# A nanobody against a penicillin-binding C-terminal domain

The nanobody covers a patch of strands and neighboring loops on a penicillin-binding C-terminal domain-containing protein from unclassified Elusimicrobiota. All structures and effects described here are predictions from a structural model, plausible but untested.

Target sequence: MLKLANRKTAPKTAAKTKTTAVLTPDYVVLDYPKNLEPITARHYAVRVGSCDCVGMDLSIDDQPWQPCRWAVGYWWFDWNNFAPGTHQLVARMHKSNGDYVLSKRRRCKVV

Starting nanobody: QVQLQESGGGLVQPGGSLRLSCAASGTGARLYLAGWYRQAPGKERELVASISRPGKPYYAESVEGRFTISRDNVKNTLYLQMNSLKPEDTAMYYCRDWTTESWGQGTQVTVSS

Structure prediction before any mutation:
């Protein structure tokens, strides 16, 4: 006696579900600084990792976006003149069609 | 503050050519990651072409092969060469710096007999 009355048995129109392998998710992440990393230096090289994209920007403490540079397989921002205290960083990854993706917010502390 | 100024629009016959320019000035104005958009009356603004430092230019299907985007790094100026113009290309053309999110004022392109 089968028992599985799954009332949610959508008729399978066959095959086109969200599980089709159509897209690899875009990703953008702050590799450095690490979350809550103490920063004691006078200069810091922020590193952003991402999938293929056409541009990368960084916002520090919700300030206007500034461009990152591409070098050696990563996106970089040379950060200096920062005040002591906690800072928040967000990266913005641009795609060729004009869309963009935001990273999660990263926090760090300048000592 | 970034300021963008478009120029080079005008009236042209079908099959003609125009070259649009977008000059950037102000702090941070580089147009490294930027695009040309257009808006015809009654339509939404659409991306026509974009350019980036590391990648190849992008073109909307409707202009591929007829339009060419380019950038002069010394002058901080973005260009759109528009060849084989059609009446459907009639629109206000805008440049945008994607990093600063700045828009220019627009330049009108009219393709008519």
């Amino acid at each position: 006696m089968l028992k599985l009355a799954n009332r949610k048995t959508a008729p399978k129109t066959a095959a086109k579900t969200k599980t089709t392998a159509v897209l690899t998710p875009d990703y953008v992440v702050l590799d450095y600084p690490k979350n809550l990393e103490p920063i004691t230096a006078r200069h810091y090289a922020v590193r952003v990792g991402s999938c293929d994209c056409v541009g990368m920007d960084l916002s520090i403490d919700d300030q206007p976006w500034q461009p990152c540079r591409w070098a050696v397989g990563y996106w970089w921002f040379d950060w200096n003149n920062f005040a002591p205290g906690t800072h928040q960083l967000v990266a913005r990854m641009h795609k060729s069609n004009g869309d963009y993706v935001l990273s999660k917010r990263r926090r760090c502390k300048v000592v | 503050q970034v300021q963008l100024q478009e120029s080079g629009g005008g009236l042209v016959q079908p099959g003609g050519s125009l070259r649009l320019s977008c000059a950037a000035s102000g702090t941070g104005a580089r147009l490294y990651l930027a695009g040309w958009y257009r808006q015809a009356p009654g339509k939404e603004r659409e991306l026509v072409a974009s350019i980036s430092r590391p990648g190849k230019p992008y073109y909307a299907e409707s202009v591929e092969g007829r339009f060419t985007i380019s950038r002069d790094n010394v002058k901080n100026t973005l260009y759109l060469q528009m060849n084989s113009l059609k009446p459907e290309d009639t629109a206000m053309y805008y440049c945008r710096d994607w990093t600063t999110e700045s828009w220019g004022q627009g330049t009108q392109v009219t393709v008519s007999s």

Numbering runs sequentially along each chain, not by an antibody scheme. Every edit is to the binder, and each variant is compared with the reference, the best design so far.

## CDR1 and CDR2 across the strands

Q: Leucine 33 packs on target Val54, Gly55 and His94, and tyrosine 58 on target Ser96 and Asn97. What follows from changing leucine 33 to isoleucine and tyrosine 58 to tryptophan?

A: Binding is predicted to strengthen, and this becomes the reference. Ile33 keeps Gly55 and His94, and Trp58 keeps Ser96. Binder Tyr32 now reaches target Pro67, while binder Arg53 hydrogen-bonds to the backbone of target Val54 and Cys68. The pair may seat the loops better, though neither edit is isolated.

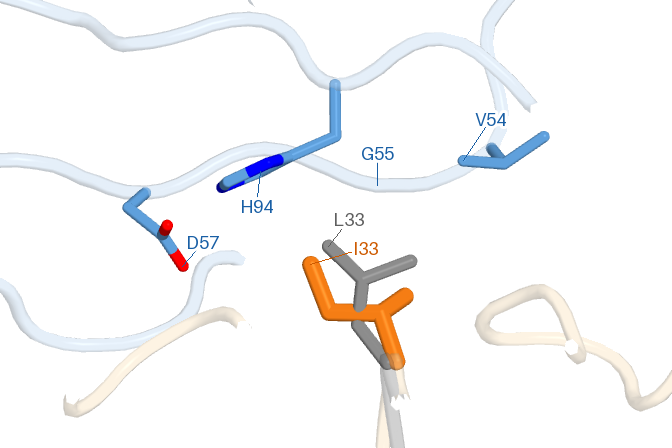
Leucine 33 to isoleucine by target Val54, Gly55 and His94, overlaid on the new pose, with the old side chain gray, the new orange and the target blue. In every panel, a dashed line is a polar contact in that particular model; the description keeps to bonds found in a majority of the models.

Q: Tyrosine 32 rests on target Pro67, and arginine 53 touches target Val54, Cys68 and Trp75. How do tyrosine 32 to tryptophan and arginine 53 to serine fare?

A: They are predicted to weaken binding. Trp32 still meets Pro67, and Ser53 keeps Val54 and Trp75 but loses the Cys68 hydrogen bond. That loss or the bulkier ring could be responsible.

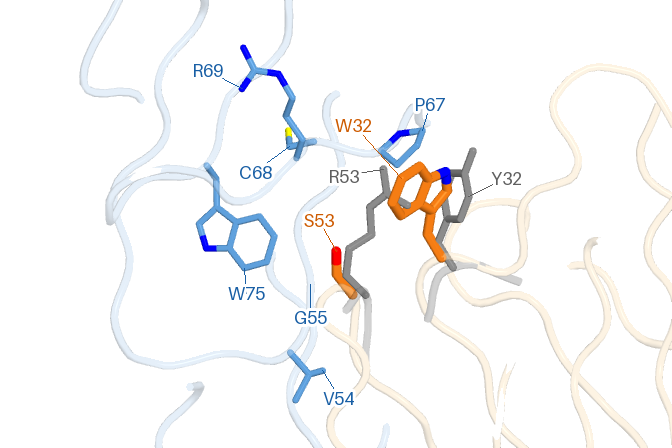
Arginine 53 to serine and tyrosine 32 to tryptophan near target Val54, Pro67, Cys68 and Trp75.

Q: Isoleucine 33 lies on target Gly55 and His94, and arginine 53 has the same partners as before. What about isoleucine 33 to leucine with arginine 53 to tyrosine?

A: Predicted binding weakens sharply, and the pose shifts. Leu33 leaves His94 for target Met56 and Asp57, while Tyr53 meets target Cys68, Arg69 and Trp70. Binder Leu47 and Ser50 release target Asn97 and Ser96, so the new contacts seem to come at that loop's expense.

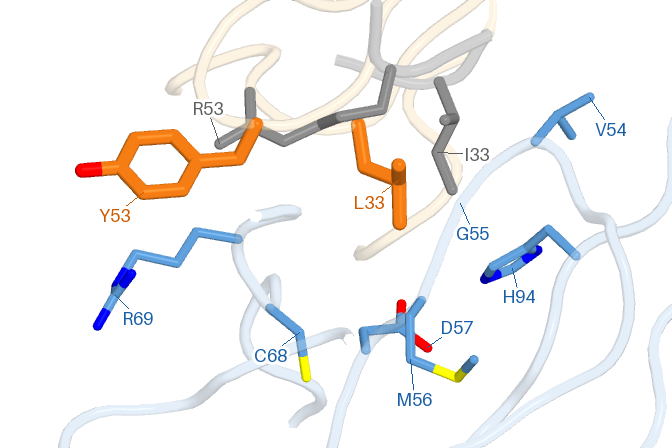
Isoleucine 33 to leucine and arginine 53 to tyrosine near target Gly55, Asp57, Cys68 and Arg69.

## CDR2 and CDR3 at the target's loops

Q: Serine 50 hydrogen-bonds to the backbone of target Ser96. Threonine 99 hydrogen-bonds to target Asp57 and Arg92 and packs on target Trp65 and Gln66. What do serine 50 to tyrosine and threonine 99 to leucine do?

A: The variant is predicted to weaken binding greatly, and no reliable pose emerges. Leucine has no hydroxyl to offer Asp57, and tyrosine may be too large for the serine's place.

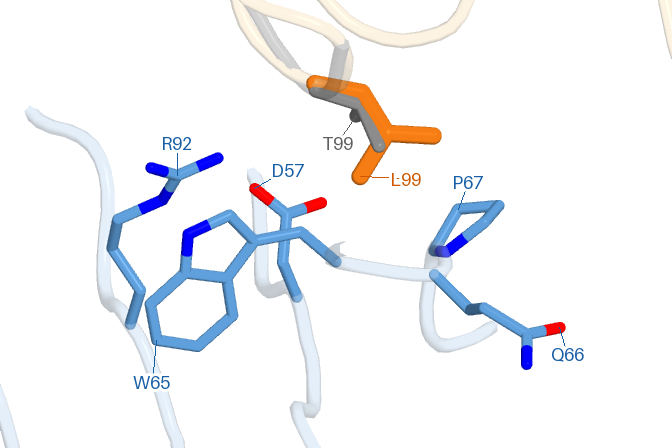
Threonine 99 to leucine, laid onto the reference pose by target Asp57, Trp65 and Arg92.

Q: Arginine 53 contacts target Val54, Cys68 and Trp75, and tryptophan 58 covers target Ser96. What happens with arginine 53 to serine and tryptophan 58 to leucine?

A: Predicted binding is far weaker, with no dependable placement. Ser53 kept a pose when paired with Trp32, so suspicion falls on losing the broad ring at 58.

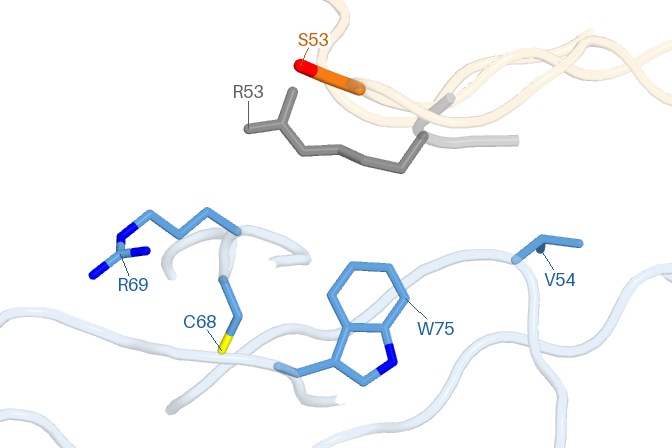
Arginine 53 to serine near target Val54, Cys68 and Trp75.

Q: Serine 52 packs on target Val54, and threonine 99 bonds to target Asp57 and Arg92. How does the binder take serine 52 to glycine and threonine 99 to aspartate?

A: The pair is predicted to weaken binding severely and leaves the pose uncertain. Aspartate probably repels Asp57, and glycine may loosen CDR2.

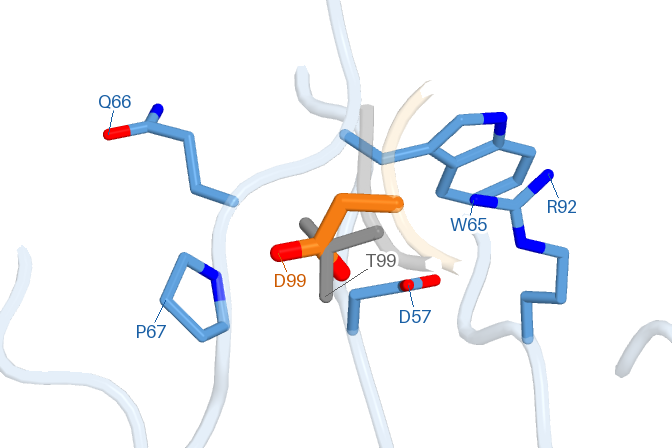
Threonine 99 to aspartate by target Asp57, Trp65 and Arg92.

## Around target Val54 and Pro67

Q: Tyrosine 32 touches target Pro67, and serine 52 touches target Val54. What comes of tyrosine 32 to phenylalanine and serine 52 to histidine?

A: A large weakening is predicted. Phe32 has no lasting contact, though His52 stays on Val54. Binder Pro54 gains target Trp70 and Trp75, but binder Ser50 and Arg53 lose their bonds to target Ser96 and Cys68. The histidine ring may displace CDR2.

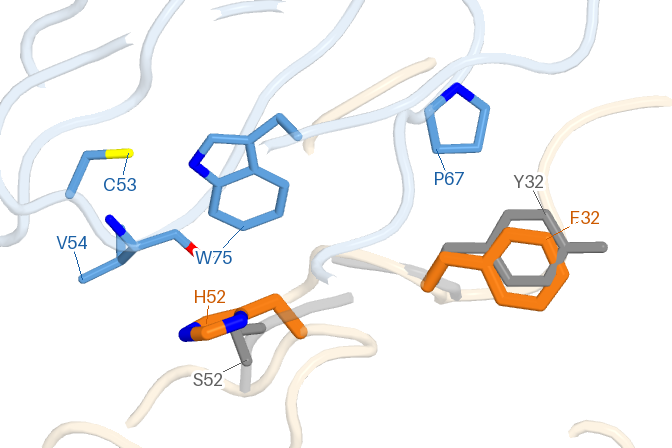
Serine 52 to histidine and tyrosine 32 to phenylalanine near target Val54 and Pro67, with the old binder laid onto the new pose.

Q: Serine 52 lies against target Val54, and arginine 53 contacts target Val54, Cys68 and Trp75. What about serine 52 to asparagine and arginine 53 to lysine?

A: These edits are predicted to strengthen binding, and both join the reference. Asn52 packs on Val54 and hydrogen-bonds to its backbone, while binder Ile33 trades target Gly55 for Val54. Lys53 makes no steady contact, so the arginine's contacts are dispensable here. An amide suits an exposed strand backbone, which may explain the gain, although the edits came together.

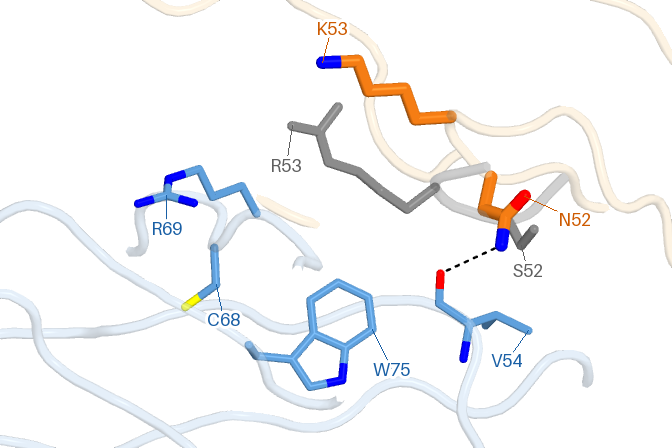
Arginine 53 to lysine and serine 52 to asparagine near target Val54, Cys68 and Trp75.

Q: Isoleucine 33 now packs on target Val54 and His94, and tryptophan 58 on target Ser96 and Asn97. What if the starting residues return, through isoleucine 33 to leucine and tryptophan 58 to tyrosine?

A: Predicted binding weakens steeply, and no trustworthy pose remains. Both residues made contacts in the starting design, so their fit probably depends on the surrounding CDR2 sequence.

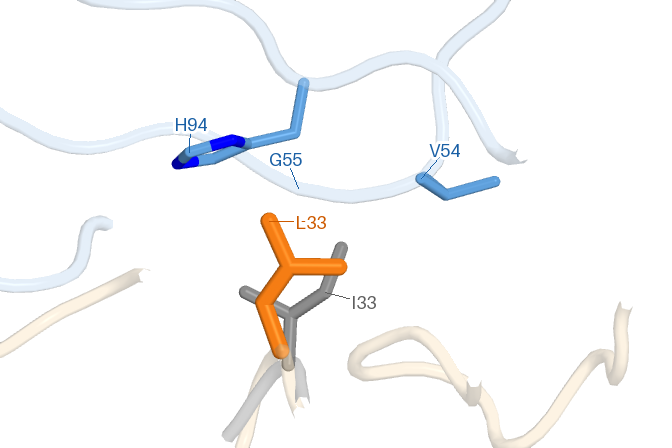
Isoleucine 33 to leucine, laid onto the reference pose by target Val54, Gly55 and His94.

Q: Isoleucine 33 sits on target Val54 and His94, while lysine 53 has no steady partner. How do isoleucine 33 to leucine and lysine 53 to tyrosine fare?

A: Binding is predicted to weaken greatly, without a settled pose. Every variant restoring Leu33 has fared badly, hinting that isoleucine's branching near the backbone fits better.

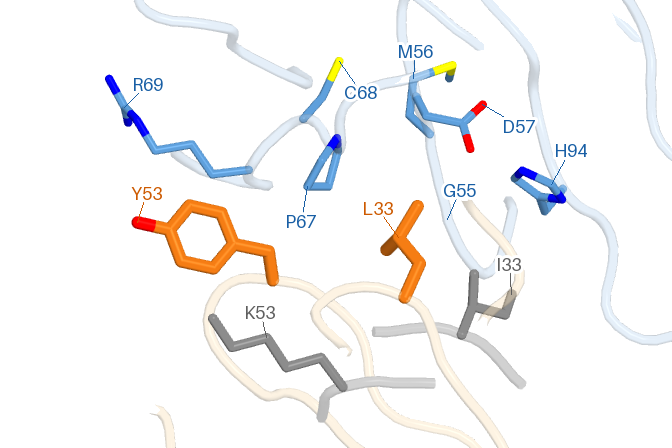
Isoleucine 33 to leucine and lysine 53 to tyrosine near target Gly55, Cys68 and His94.

Q: Neither lysine 53 nor proline 54 steadily touches the target. What follows from lysine 53 to tyrosine and proline 54 to phenylalanine?

A: Predicted binding is about unchanged, so the reference stays. Both rings pack on target Trp70 and Trp75, and Tyr53 bonds to the backbone of target Val54 and Trp70. Binder Asn52 loses its Val54 hydrogen bond, perhaps cancelling the gain. That Tyr53 is tolerated here casts further suspicion on Leu33 in the previous variant.

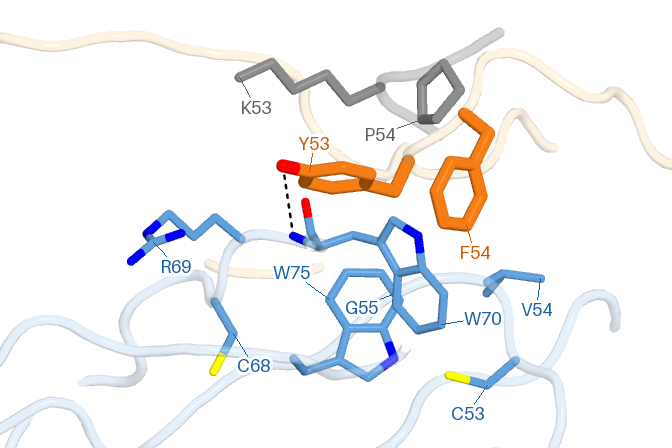
Lysine 53 to tyrosine and proline 54 to phenylalanine near target Val54, Trp70 and Trp75.

## CDR3 and its neighbors along Asp57, Arg92 and His94

Q: Threonine 99 bonds to target Asp57 and Arg92, and glutamate 101 forms a salt bridge with that arginine. What do threonine 99 to glutamate and glutamate 101 to aspartate do?

A: They are predicted to weaken binding drastically, leaving the placement unresolved. Glu99 would put a negative charge beside Asp57, and the shorter Asp101 may reach Arg92 poorly.

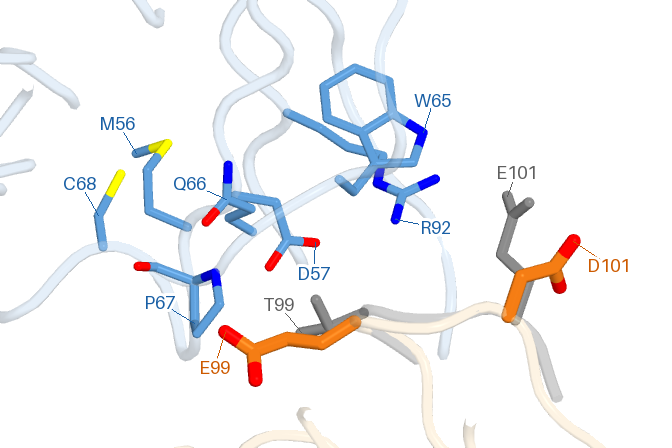
Threonine 99 to glutamate and glutamate 101 to aspartate, laid onto the reference pose by target Asp57 and Arg92.

Q: Serine 50 bonds to target Ser96. Tryptophan 98 packs on target His94 and Gly98, and its backbone bonds to target Arg92. What about serine 50 to arginine and tryptophan 98 to phenylalanine?

A: Much weaker binding is predicted, with no clear pose. Arginine may crowd the Ser96 loop, and phenylalanine offers a smaller packing face.

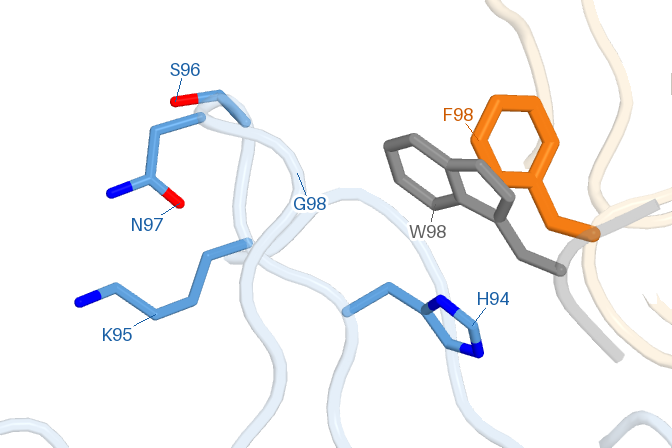
Tryptophan 98 to phenylalanine by target His94 and Gly98.

Q: Tyrosine 32 rests on target Pro67, and threonine 99 sits against target Asp57, Trp65 and Gln66. What happens with tyrosine 32 to phenylalanine and threonine 99 to asparagine?

A: The variant is predicted to weaken binding markedly, and its pose is unreliable. Asparagine is polar but may not match threonine's compact shape. Phe32, which lost Pro67 earlier, could share the blame.

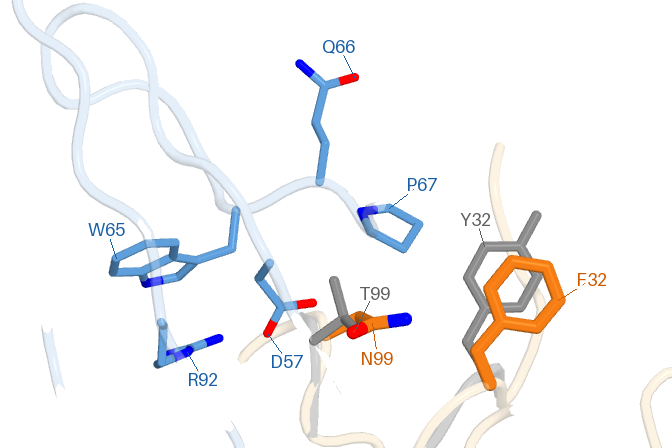
Threonine 99 to asparagine and tyrosine 32 to phenylalanine, laid onto the reference pose by target Asp57, Trp65 and Pro67.

Q: Serine 50 holds the backbone of target Ser96, and tryptophan 98 covers target His94 and Gly98. How do serine 50 to tyrosine and tryptophan 98 to asparagine fare?

A: Predicted binding is far weaker, and no convincing pose forms. The pair probably adds bulk where there is little room and removes it where packing matters.

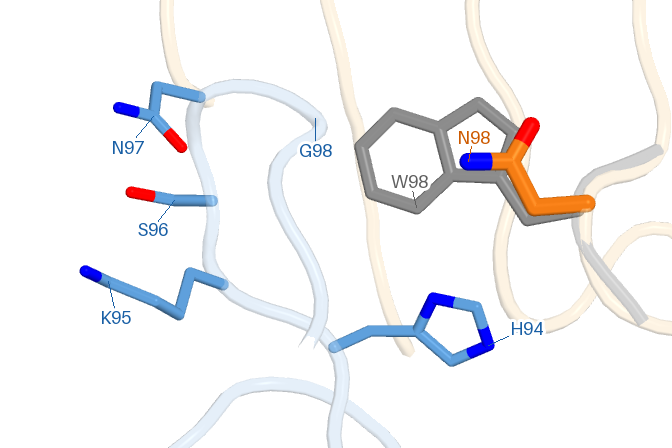
Tryptophan 98 to asparagine, laid onto the reference pose by target His94 and Gly98.

Q: Tryptophan 58 packs on target Ser96 and Asn97, and tryptophan 98 on target His94 and Gly98. What comes of tryptophan 58 to tyrosine and tryptophan 98 to glycine?

A: This is predicted to weaken binding heavily, with no firm pose. Glycine removes the whole ring from His94, a likely cause, though Tyr58 may contribute.

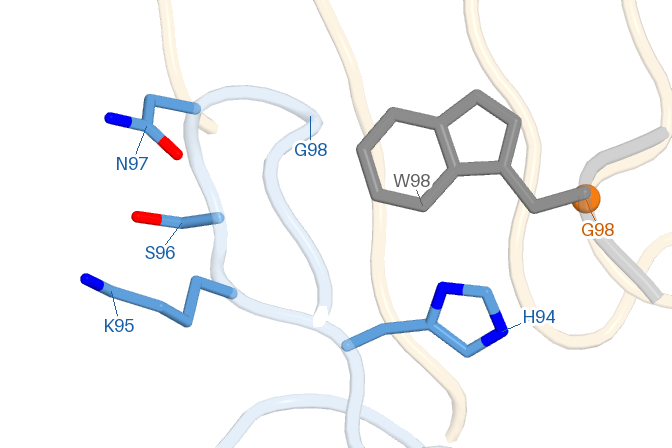
Tryptophan 98 to glycine, laid onto the reference pose by target His94 and Gly98.

## What this target wants

The best design carries leucine 33 to isoleucine, serine 52 to asparagine, arginine 53 to lysine and tyrosine 58 to tryptophan. It is predicted to bind far more strongly than the start, with a confidently modelled interface.

Final nanobody: QVQLQESGGGLVQPGGSLRLSCAASGTGARLYIAGWYRQAPGKERELVASINKPGKPWYAESVEGRFTISRDNVKNTLYLQMNSLKPEDTAMYYCRDWTTESWGQGTQVTVSS

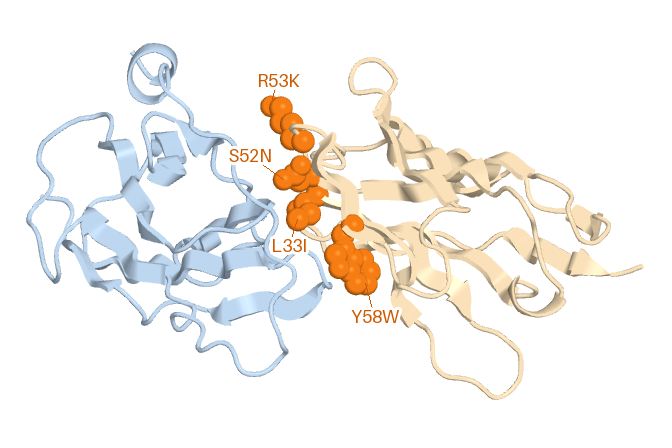
The final complex, with the target pale blue, the binder pale orange and the side chains changed from the start as orange spheres.

The predictions favor a CDR3 with tryptophan at 98 over target His94, compact hydroxyl-bearing threonine at 99 beside target Asp57, and glutamate at 101 reaching target Arg92. Around target Val54, they favor branched isoleucine at 33 and a hydrogen-bonding asparagine at 52, with Tyr32 on target Pro67. The target's Ser96–Asn97 loop suits a small serine at 50, hydrophobic Leu47 and a broad tryptophan at 58. Positions 53 and 54 seem more permissive, though added aromatic contacts there bring no net gain.

Since all edits came in pairs, these preferences are inferences. The predictions argue against acids at 99, bulk at 50, smaller side chains at 58 or 98, phenylalanine at 32, histidine or glycine at 52, and a return to leucine at 33.